The target is a bacterial DUF86 domain-containing protein.

Target sequence: MFDISSTDRATEFFIFDIYIAVLKIKHTASKFNSTQELFHSYTDWDSVIREFEIIGKANKYLPRDNLFEKDKTKVVDFRNYITHAYFGIDPDRVWNIINNNLDEILDSVIKLIENIDSDLKHELIDSFIEDNKYLDFVVKELEKLKR

Starting minibinder sequence: GPKTPPELIEEFARDVKSPSLDPSKRLLREFAEENPGEIDEEWFEKLRRRLRAHGFSKPKTDVIIDALKLVLAQ

A model of the two together, with the target as the first chain:
Amino acid sequence: MFDISSTDRATEFFIFDIYIAVLKIKHTASKFNSTQELFHSYTDWDSVIREFEIIGKANKYLPRDNLFEKDKTKVVDFRNYITHAYFGIDPDRVWNIINNNLDEILDSVIKLIENIDSDLKHELIDSFIEDNKYLDFVVKELEKLKR
Amino acid sequence: GPKTPPELIEEFARDVKSPSLDPSKRLLREFAEENPGEIDEEWFEKLRRRLRAHGFSKPKTDVIIDALKLVLAQ
């Protein structure tokens, strides 16, 4: 058998996956002024949907009682909706979540990151900077977390 | 019954969608086929050495190991 008490790093890693996915959604959506503009840009639309899937799957591994207070069920419910949608995804629902819920999720994730042990936090930040070095907007936000 | 190494890796590959971890999945599959024995701390330490030898950094290797343990513990 093995000792599972050392899995904290993986849990904190998934918090960063959520953080980066939120940044990418906000960045992609910032190019558009309406649901129709986002939805009709199929590559950007597909990117946003994939980032929401990442958020939903990563959230599975987090403590369910303390993350994303009132908004955590909406994100998980939305991920379940995308996975099981026989009738297609409602673009207005996606746009609404981006504009009305994502900032609160971002604030919650930042608070979780701020509570990570400083040595582990810096180690994870450096790893994610390396993995995302081609995305300047991600690197800039990650550097802010190091201060 | 206990999960076999190939079963663990396929469950990991299905359940974890992470841009930073996805590149390791091929090596993980190879390792599981080469090392079909009991999944214990020695199995994980052997995997850690294999990941490091392949070029994964220590931080990335540590995260991959921890993520596999989370999947296994479900």
């Amino acid at each position: 058998m093995f000792d599972i008490s050392s899995t904290d790093r993986a849990t904190e890693f998934f918090i960063f996956d959520i953080y980066i996915a939120v940044l990418k959604i906000k960045h992609t959506a910032s190019k558009f002024n309406s649901t129709q503009e986002l939805f009709h840009s199929y590559t950007d639309w597909d990117s946003v949907i994939r980032e929401f899937e990442i958020i939903g799957k990563a959230n599975k591994y987090l403590p369910r009682d303390n993350l994303f207070e009132k908004d955590k069920t909406k994100v998980v419910d939305f991920r379940n909706y995308i996975t099981h949608a026989y009738f297609g995804i409602d673009p207005d629902r996606v746009w609404n979540i981006i504009n009305n819920n994502l900032d609160e999720i971002l604030d919650s994730v930042i608070k979780l990151i701020e509570n990570i042990d400083s040595d582990l936090k810096h180690e994870l930040i450096d790893s994610f900077i390396e993995d995302n070095k081609y995305l300047d907007f991600v690197v800039k936000e990650l550097e802010k977390l190091k201060r | 019954g206990p999960k076999t190494p190939p079963e663990l890796i396929e469950e990991f590959a299905r359940d974890v969608k992470s841009p930073s971890l996805d590149p390791s999945k091929r090596l993980l599959r190879e390792f599981a086929e080469e090392n079909p024995g009991e999944i214990d701390e020695e199995w994980f330490e052997k995997l850690r050495r294999r990941l490091r030898a392949h070029g994964f950094s220590k931080p990335k290797t540590d995260v991959i190991i921890d993520a596999l343990k989370l999947v296994l513990a479900q």

All structures and binding effects described here are computed predictions, and experiments might show otherwise.

Trial 1 changes S to V at position 20, in the binder's second helix, and the variant is predicted to bind much more weakly than the starting design. Binder S20 rests against target F13 and hydrogen bonds to target D131. With valine there, no reliable binding arrangement emerges. Valine has no hydroxyl group and branches close to the backbone, so it probably both forfeits the hydrogen bond and crowds the site. The starting design remains the current lead.

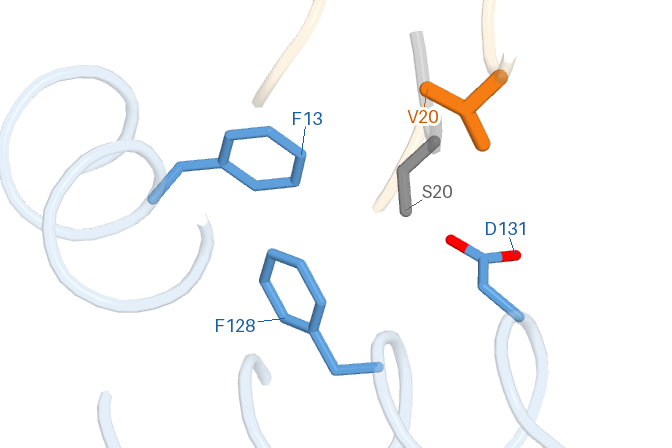
S to V at position 20 is overlaid on the earlier design's pose, with the old side chain in gray, the new one in orange, and target F13, F128 and D131 in blue. Only one of the repeated predictions is pictured each time, with dashes for its possible hydrogen bonds; the description keeps to bonds found in a majority of the models.

Trial 2 changes D to Q at position 15, in the first helix. Computed binding goes down sharply. Binder D15 only grazes target K57, K60 and Y61, yet the glutamine variant cannot be placed on the target with confidence. Charges attract without close contact, so the aspartate may be useful as a negative charge near those lysines.

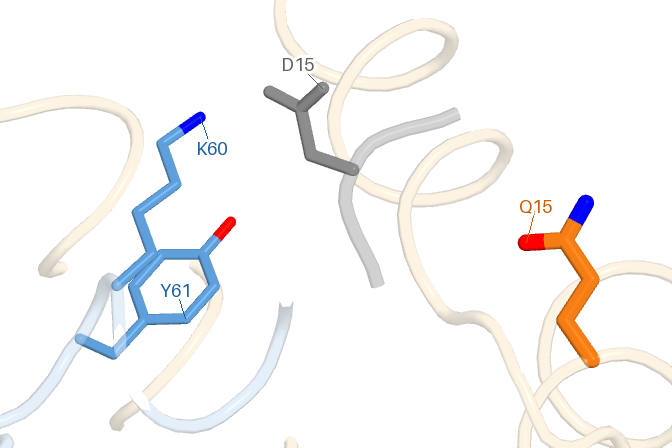
D to Q at position 15 is overlaid on the earlier pose, beside target K60 and Y61.

Trial 3 combines P to A at position 5, D to E at position 15 and K to L at position 17. The result is expected to be a weaker binder. In the current lead, P5 makes no lasting contact, D15 sits at the edge of the interface, and loop residue K17 lies against target K57. The variant's placement is uncertain. Retaining a negative charge at position 15 is not enough in this combination, but the loss cannot be assigned to any one mutation.

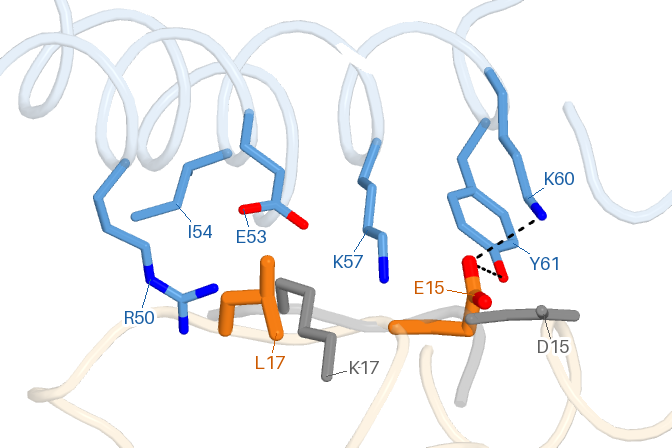
K to L at position 17 and D to E at position 15 appear with target R50, E53, I54, K57, K60 and Y61.

Trial 4, K to T at position 17, is predicted to be neutral. Threonine touches target K57 as the lysine did, while binder D15 gains a hydrogen bond to target Y61 and binder S20 settles against target D131. The long, positive side chain therefore seems dispensable, although the added contacts bring no clear advantage. The mutation is not kept.

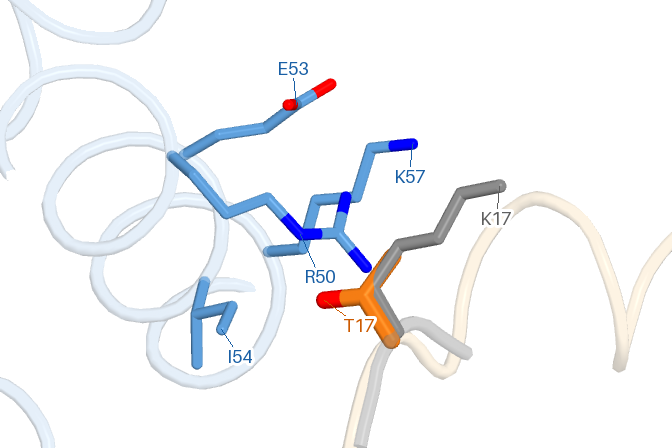
K to T at position 17 is shown near target R50, E53, I54 and K57.

Trial 5 makes three mutations: E to F at position 38, K to V at position 69 and Q to V at position 74. Together they are predicted to be strongly deleterious. Binder E38 only brushes target M1, but binder K69 contacts target F2 and hydrogen bonds to the backbone of target D3, and binder Q74 hydrogen bonds to target Y61. The variant has no well-defined binding mode. Its hydrophobic side chains cannot form such bonds, which may contribute.

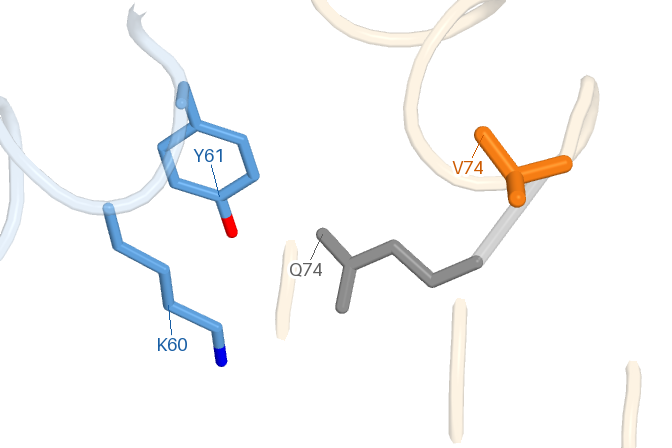
Q to V at position 74 is overlaid on the earlier pose, next to target K60 and Y61.

Trial 6 combines D to E at position 15, P to V at position 19 and F to Y at position 44. Computed binding goes down. Binder P19, in the second helix, sits against target I54, and binder F44, in the third, meets target F2. The new complex is too uncertain to show what replaces these contacts. Glutamate at position 15 is shared with trial 3, which makes it suspect, but neither trial tests it alone.

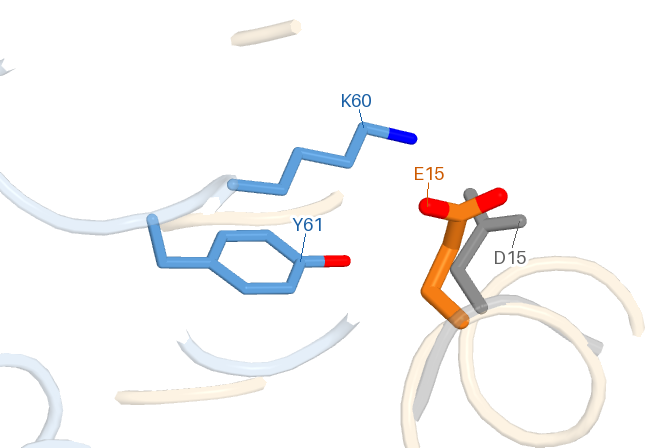
D to E at position 15 is overlaid on the earlier pose, with target K60 and Y61.

Trial 7 changes only P to E at position 19, giving what is expected to be a much weaker binder. The proline ring offers target I54 a compact, nonpolar surface, whereas the glutamate variant finds no dependable fit. Proline also restricts the backbone and often suits the start of a helix. A flexible, charged residue plausibly gives up both advantages.

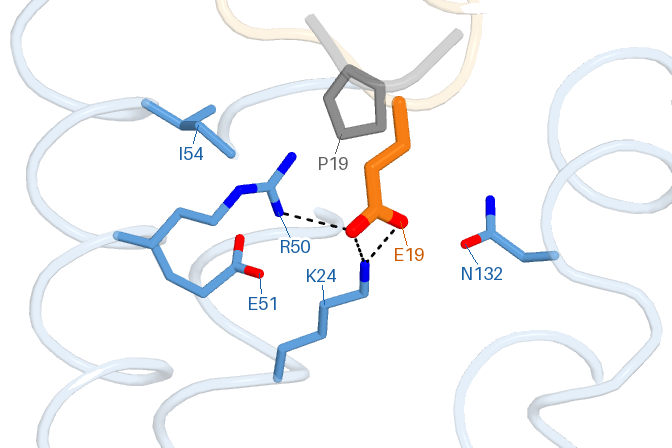
P to E at position 19 is shown among target K24, R50, E51, I54 and N132.

In trial 8, E to K at position 41 leaves computed binding about the same. Binder E41, in the third helix, touches target F2 and hydrogen bonds to the backbone of target D3, while the lysine makes no stable contact. Binder F44 and L72 also lose hold of target F2, and binder V16, V71 and Q74 gain packing against target Y61. Either the target's N-terminus contributes little or the new contacts compensate. The starting design is still the current lead.

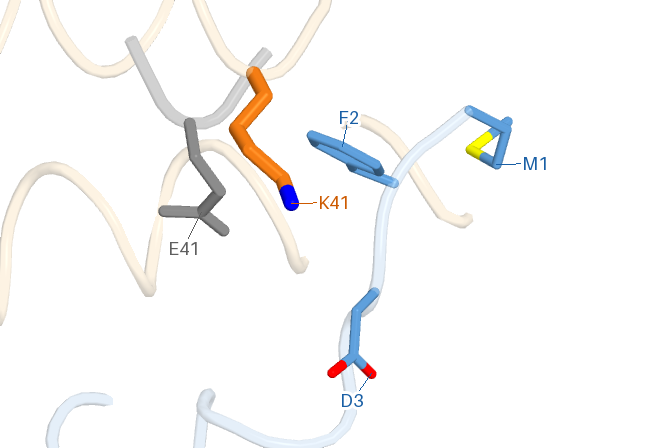
E to K at position 41 appears with target M1, F2 and D3.

Trial 9 brings together S to A at position 20, E to D at position 41 and D to W at position 62. This variant is predicted to bind more weakly, and its position on the target is unresolved. Alanine cannot reproduce the hydrogen bond from binder S20 to target D131, nor can tryptophan reproduce the salt bridge from binder D62, in the fourth helix, to target R9. Either loss could matter, as could the shorter side chain at position 41.

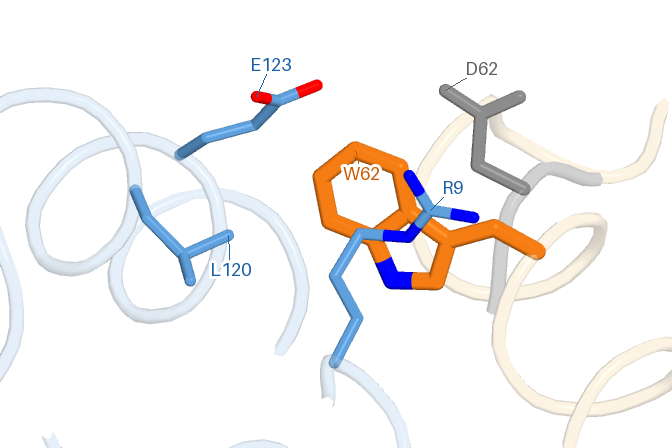
D to W at position 62 is shown beside target R9, L120 and E123.

Trial 10 changes K to G at position 17, and the variant is predicted to bind more tightly. Where the lysine lay against target K57, glycine only skims target I54 and K57, and neighbouring binder V16 gains a contact with target Y61. Removing a positive charge near target K57 may help, but threonine also removes it and is predicted to be neutral. A likelier explanation is that glycine's small size or backbone freedom lets the loop settle better. This variant becomes the current lead.

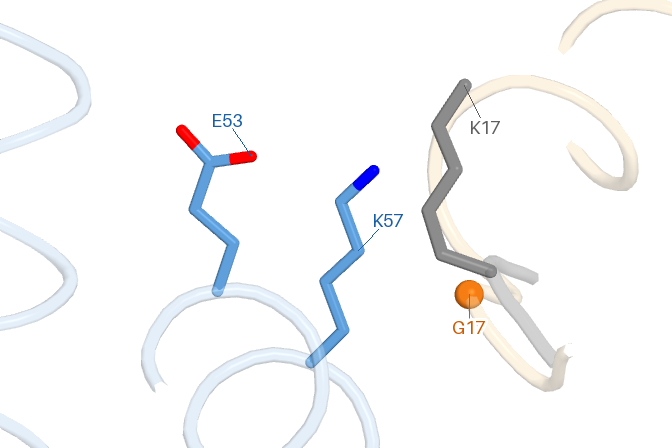
K to G at position 17 is shown with target E53 and K57.

Trial 11 adds L to Y at position 21, D to H at position 62 and L to M at position 70. Computed binding goes down steeply. In the current lead, L21 contacts target F13, D62 contacts target R9, and L70 contacts target T7 and Y61. No trustworthy complex is obtained for the variant. Reshaping two hydrophobic contacts while removing a salt bridge may be more than the interface can accommodate.

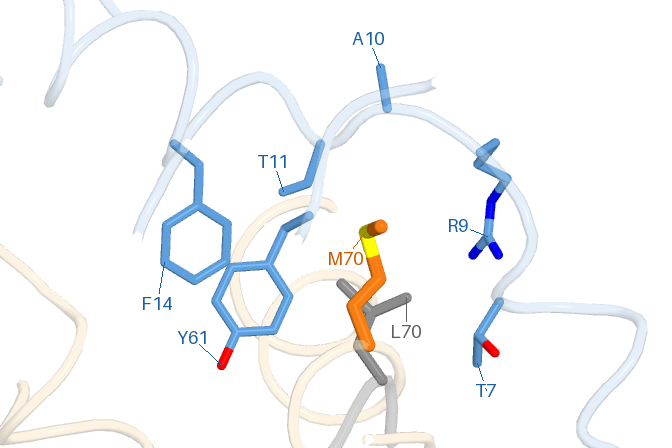
L to M at position 70 appears among target T7, R9, A10, T11, F14 and Y61.

Trial 12 combines D to F at position 15, P to K at position 19 and V to M at position 63, and is predicted to be highly deleterious. In the current lead, D15 forms a salt bridge with target K60, P19 meets target I54, and V63 nestles against target R9, A10 and F13. The variant's contacts cannot be read reliably. The outcome agrees with the single mutations at positions 15 and 19, so it says little about methionine at position 63.

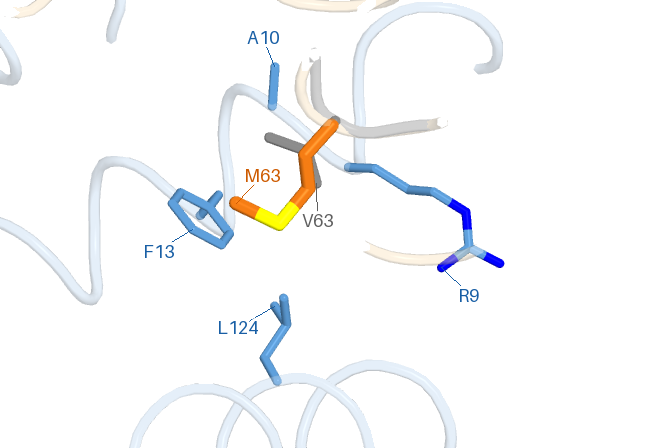
V to M at position 63 is overlaid on the earlier pose, near target R9, A10, F13 and L124.

Trial 13 changes S to P at position 57, in the loop before the fourth helix. Computed binding is essentially unchanged. Neither residue makes a persistent contact with the target, and the loop apparently tolerates the more rigid proline. The current lead stays as it is.

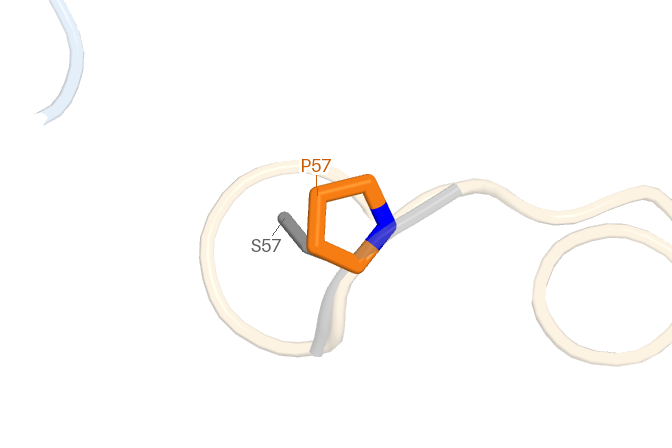
S to P at position 57 is shown with no target residue close enough to draw.

Trial 14, R to P at position 26, is predicted to be neutral as well. This position in the second helix has no steady contact with the target before or after. Proline lacks the backbone NH used in helical hydrogen bonds and often disrupts a helix, but no binding penalty is predicted here. The variant does not replace the current lead.

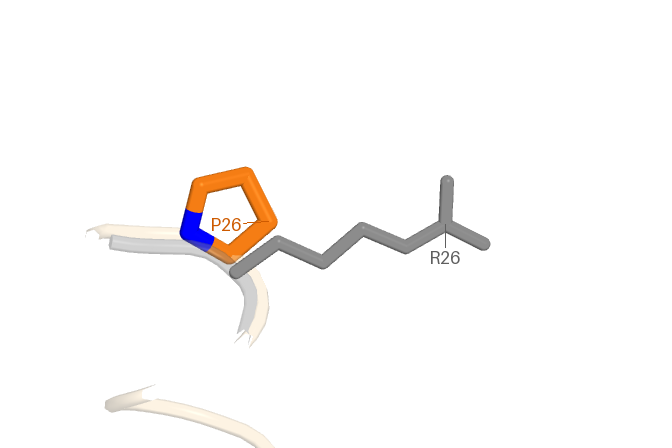
R to P at position 26 is shown with no target residue in drawing range.

Trial 15 combines R to P at position 26 and S to P at position 57 with P to F at position 59. The variant is predicted to bind much more tightly. Binder P59, in the fourth helix, touches only target E123, whereas F59 reaches across target R9, F13, L120, E123, L124 and S127. Binder D66 also gains a salt bridge to target R9.

The aromatic ring appears to fill a partly hydrophobic patch that proline is too small to cover. The new prolines make no steady target contact and each is predicted to be neutral alone, which points to F59. It is not tested by itself, however, so a joint effect remains possible. All three mutations join G17 in the current lead.

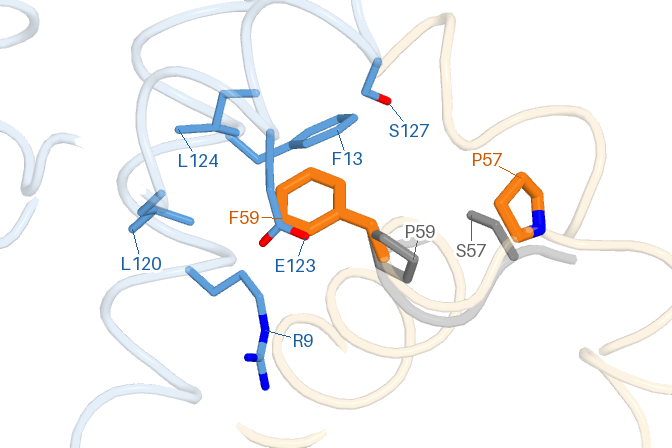
P to F at position 59 and S to P at position 57 appear with target R9, F13, L120, E123, L124 and S127.

Trial 16 changes L to E at position 70, further along the fourth helix. The result is expected to be a far weaker binder. Leucine contacts target T7 and Y61, while glutamate retains only Y61. Binder V63 gains contacts with target A10 and F14, but binder F59 loses target L120, and target R9 loses both its packing with binder D62 and its salt bridge with binder D66. A charge at this nonpolar contact seems to shift how the whole helix sits.

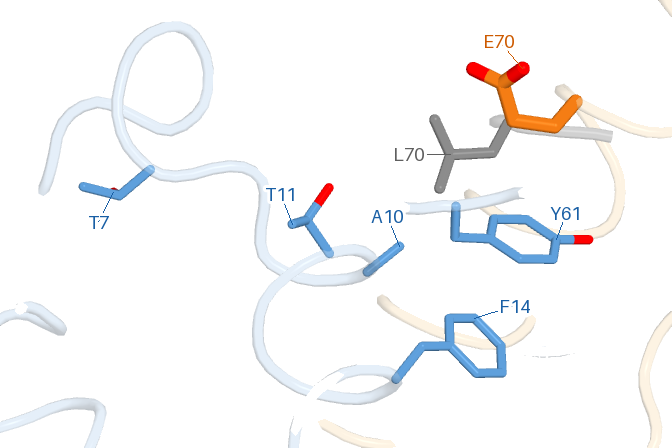
L to E at position 70 is shown among target T7, A10, T11, F14 and Y61.

Trial 17 changes R to W at position 14, D to Q at position 15 and V to T at position 16. Computed binding goes down. The hydrogen bond from binder position 14 to target K57 survives, as a backbone interaction can. Binder Q15 trades the salt bridge with target K60 for a hydrogen bond to target Y61, and binder T16 keeps target F14 but loses Y61. The missing charge and the more polar residue at position 16 are both plausible causes.

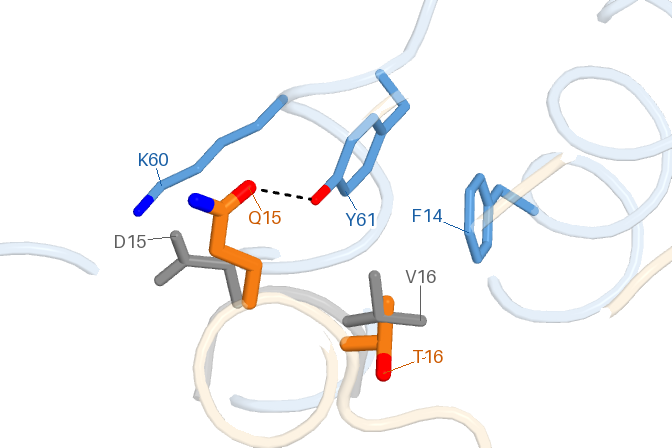
V to T at position 16 and D to Q at position 15 appear beside target F14, K60 and Y61.

Trial 18 combines K to R at position 60, D to S at position 66 and L to E at position 70. The set is predicted to be strongly deleterious. Binder R60 keeps the salt bridge to target D131 and adds contact with target F13 and a hydrogen bond to target S127. Binder S66 exchanges the salt bridge with target R9 for a hydrogen bond to target D8, and binder E70 again loses target T7. Binder D15 and V16 also part from target K60 and Y61, respectively. Given trial 16, E70 could account for the decline, leaving the value of arginine unknown.

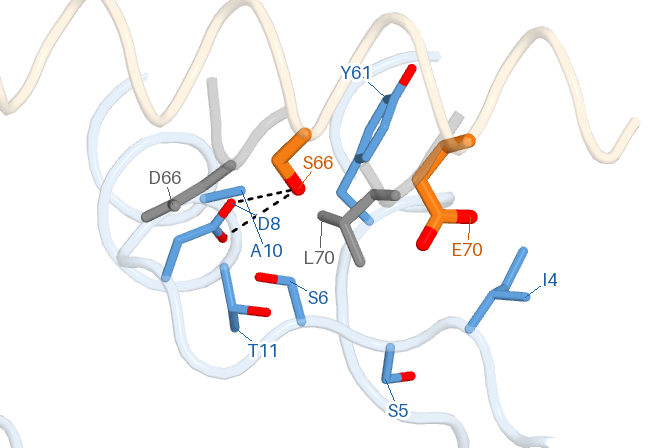
D to S at position 66 and L to E at position 70 are shown with target residues including D8, A10, T11 and Y61.

Trial 19 changes R to H at position 14, S to N at position 20 and D to H at position 66. The variant is predicted to bind much more weakly. Binder H14 preserves the backbone hydrogen bond to target K57. Binder N20 touches target F128 and D131 but lacks serine's hydrogen bond and its contact with target F13, while binder H66 lies against target D8 and A10 instead of pairing with R9. Binder V63 gains target A10, but binder F59 and D62 lose their packing against target L120 and R9, respectively. The new contacts apparently do not make up for those lost.

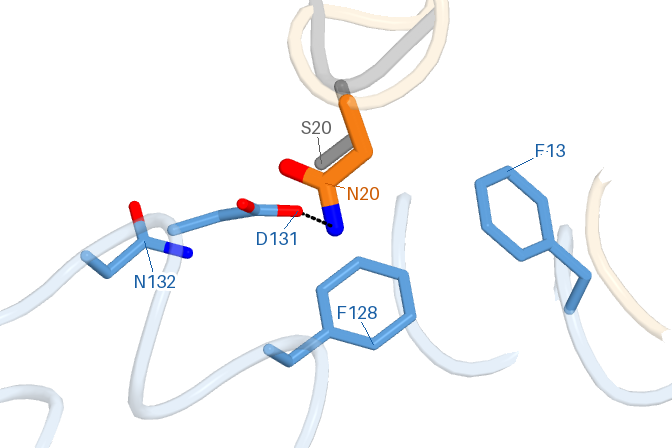
S to N at position 20 is shown with target F13, F128, D131 and N132.

The best design overall comes from trial 15. It carries G17, P26, P57 and F59, has a confidently modelled interface, and is predicted to bind much more tightly than the starting design.

Final sequence: GPKTPPELIEEFARDVGSPSLDPSKPLLREFAEENPGEIDEEWFEKLRRRLRAHGFPKFKTDVIIDALKLVLAQ

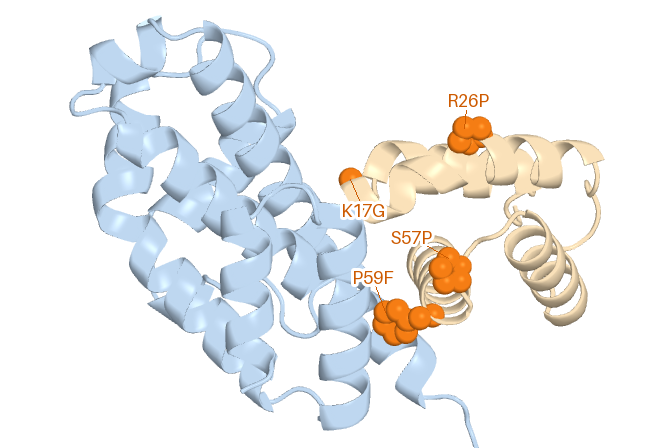
The final complex is shown with the target in pale blue, the binder in pale orange, and side chains that differ from the start as orange spheres.

The predictions favor a binder whose fourth helix presents hydrophobic side chains to the target: phenylalanine at position 59 for the patch around target F13, L120 and L124, valine at 63 beside target R9 and F13, and leucine at 70 against target T7 and Y61. Complementary charges flank them in the best design, with binder K60 paired to target D131 and binder D62 and D66 beside target R9, although these are never varied alone.

Binder positions 14 to 21 supply the rest of the interface. Here the predictions favor aspartate at 15 near target K60, glycine at 17, proline at 19 against target I54, and a small hydrogen bond donor, serine, at 20 for target D131. The best design also keeps nonpolar V16 and L21 against the target's aromatic residues, and S18 hydrogen bonded to target D17. Binder positions 26, 41 and 57 tolerate the substitutions tried. The clearest changes to avoid, according to the predictions, are placing glutamate at the nonpolar contacts of positions 19 and 70, removing the charge at 15, and replacing the serine at 20 with a branched hydrophobic residue.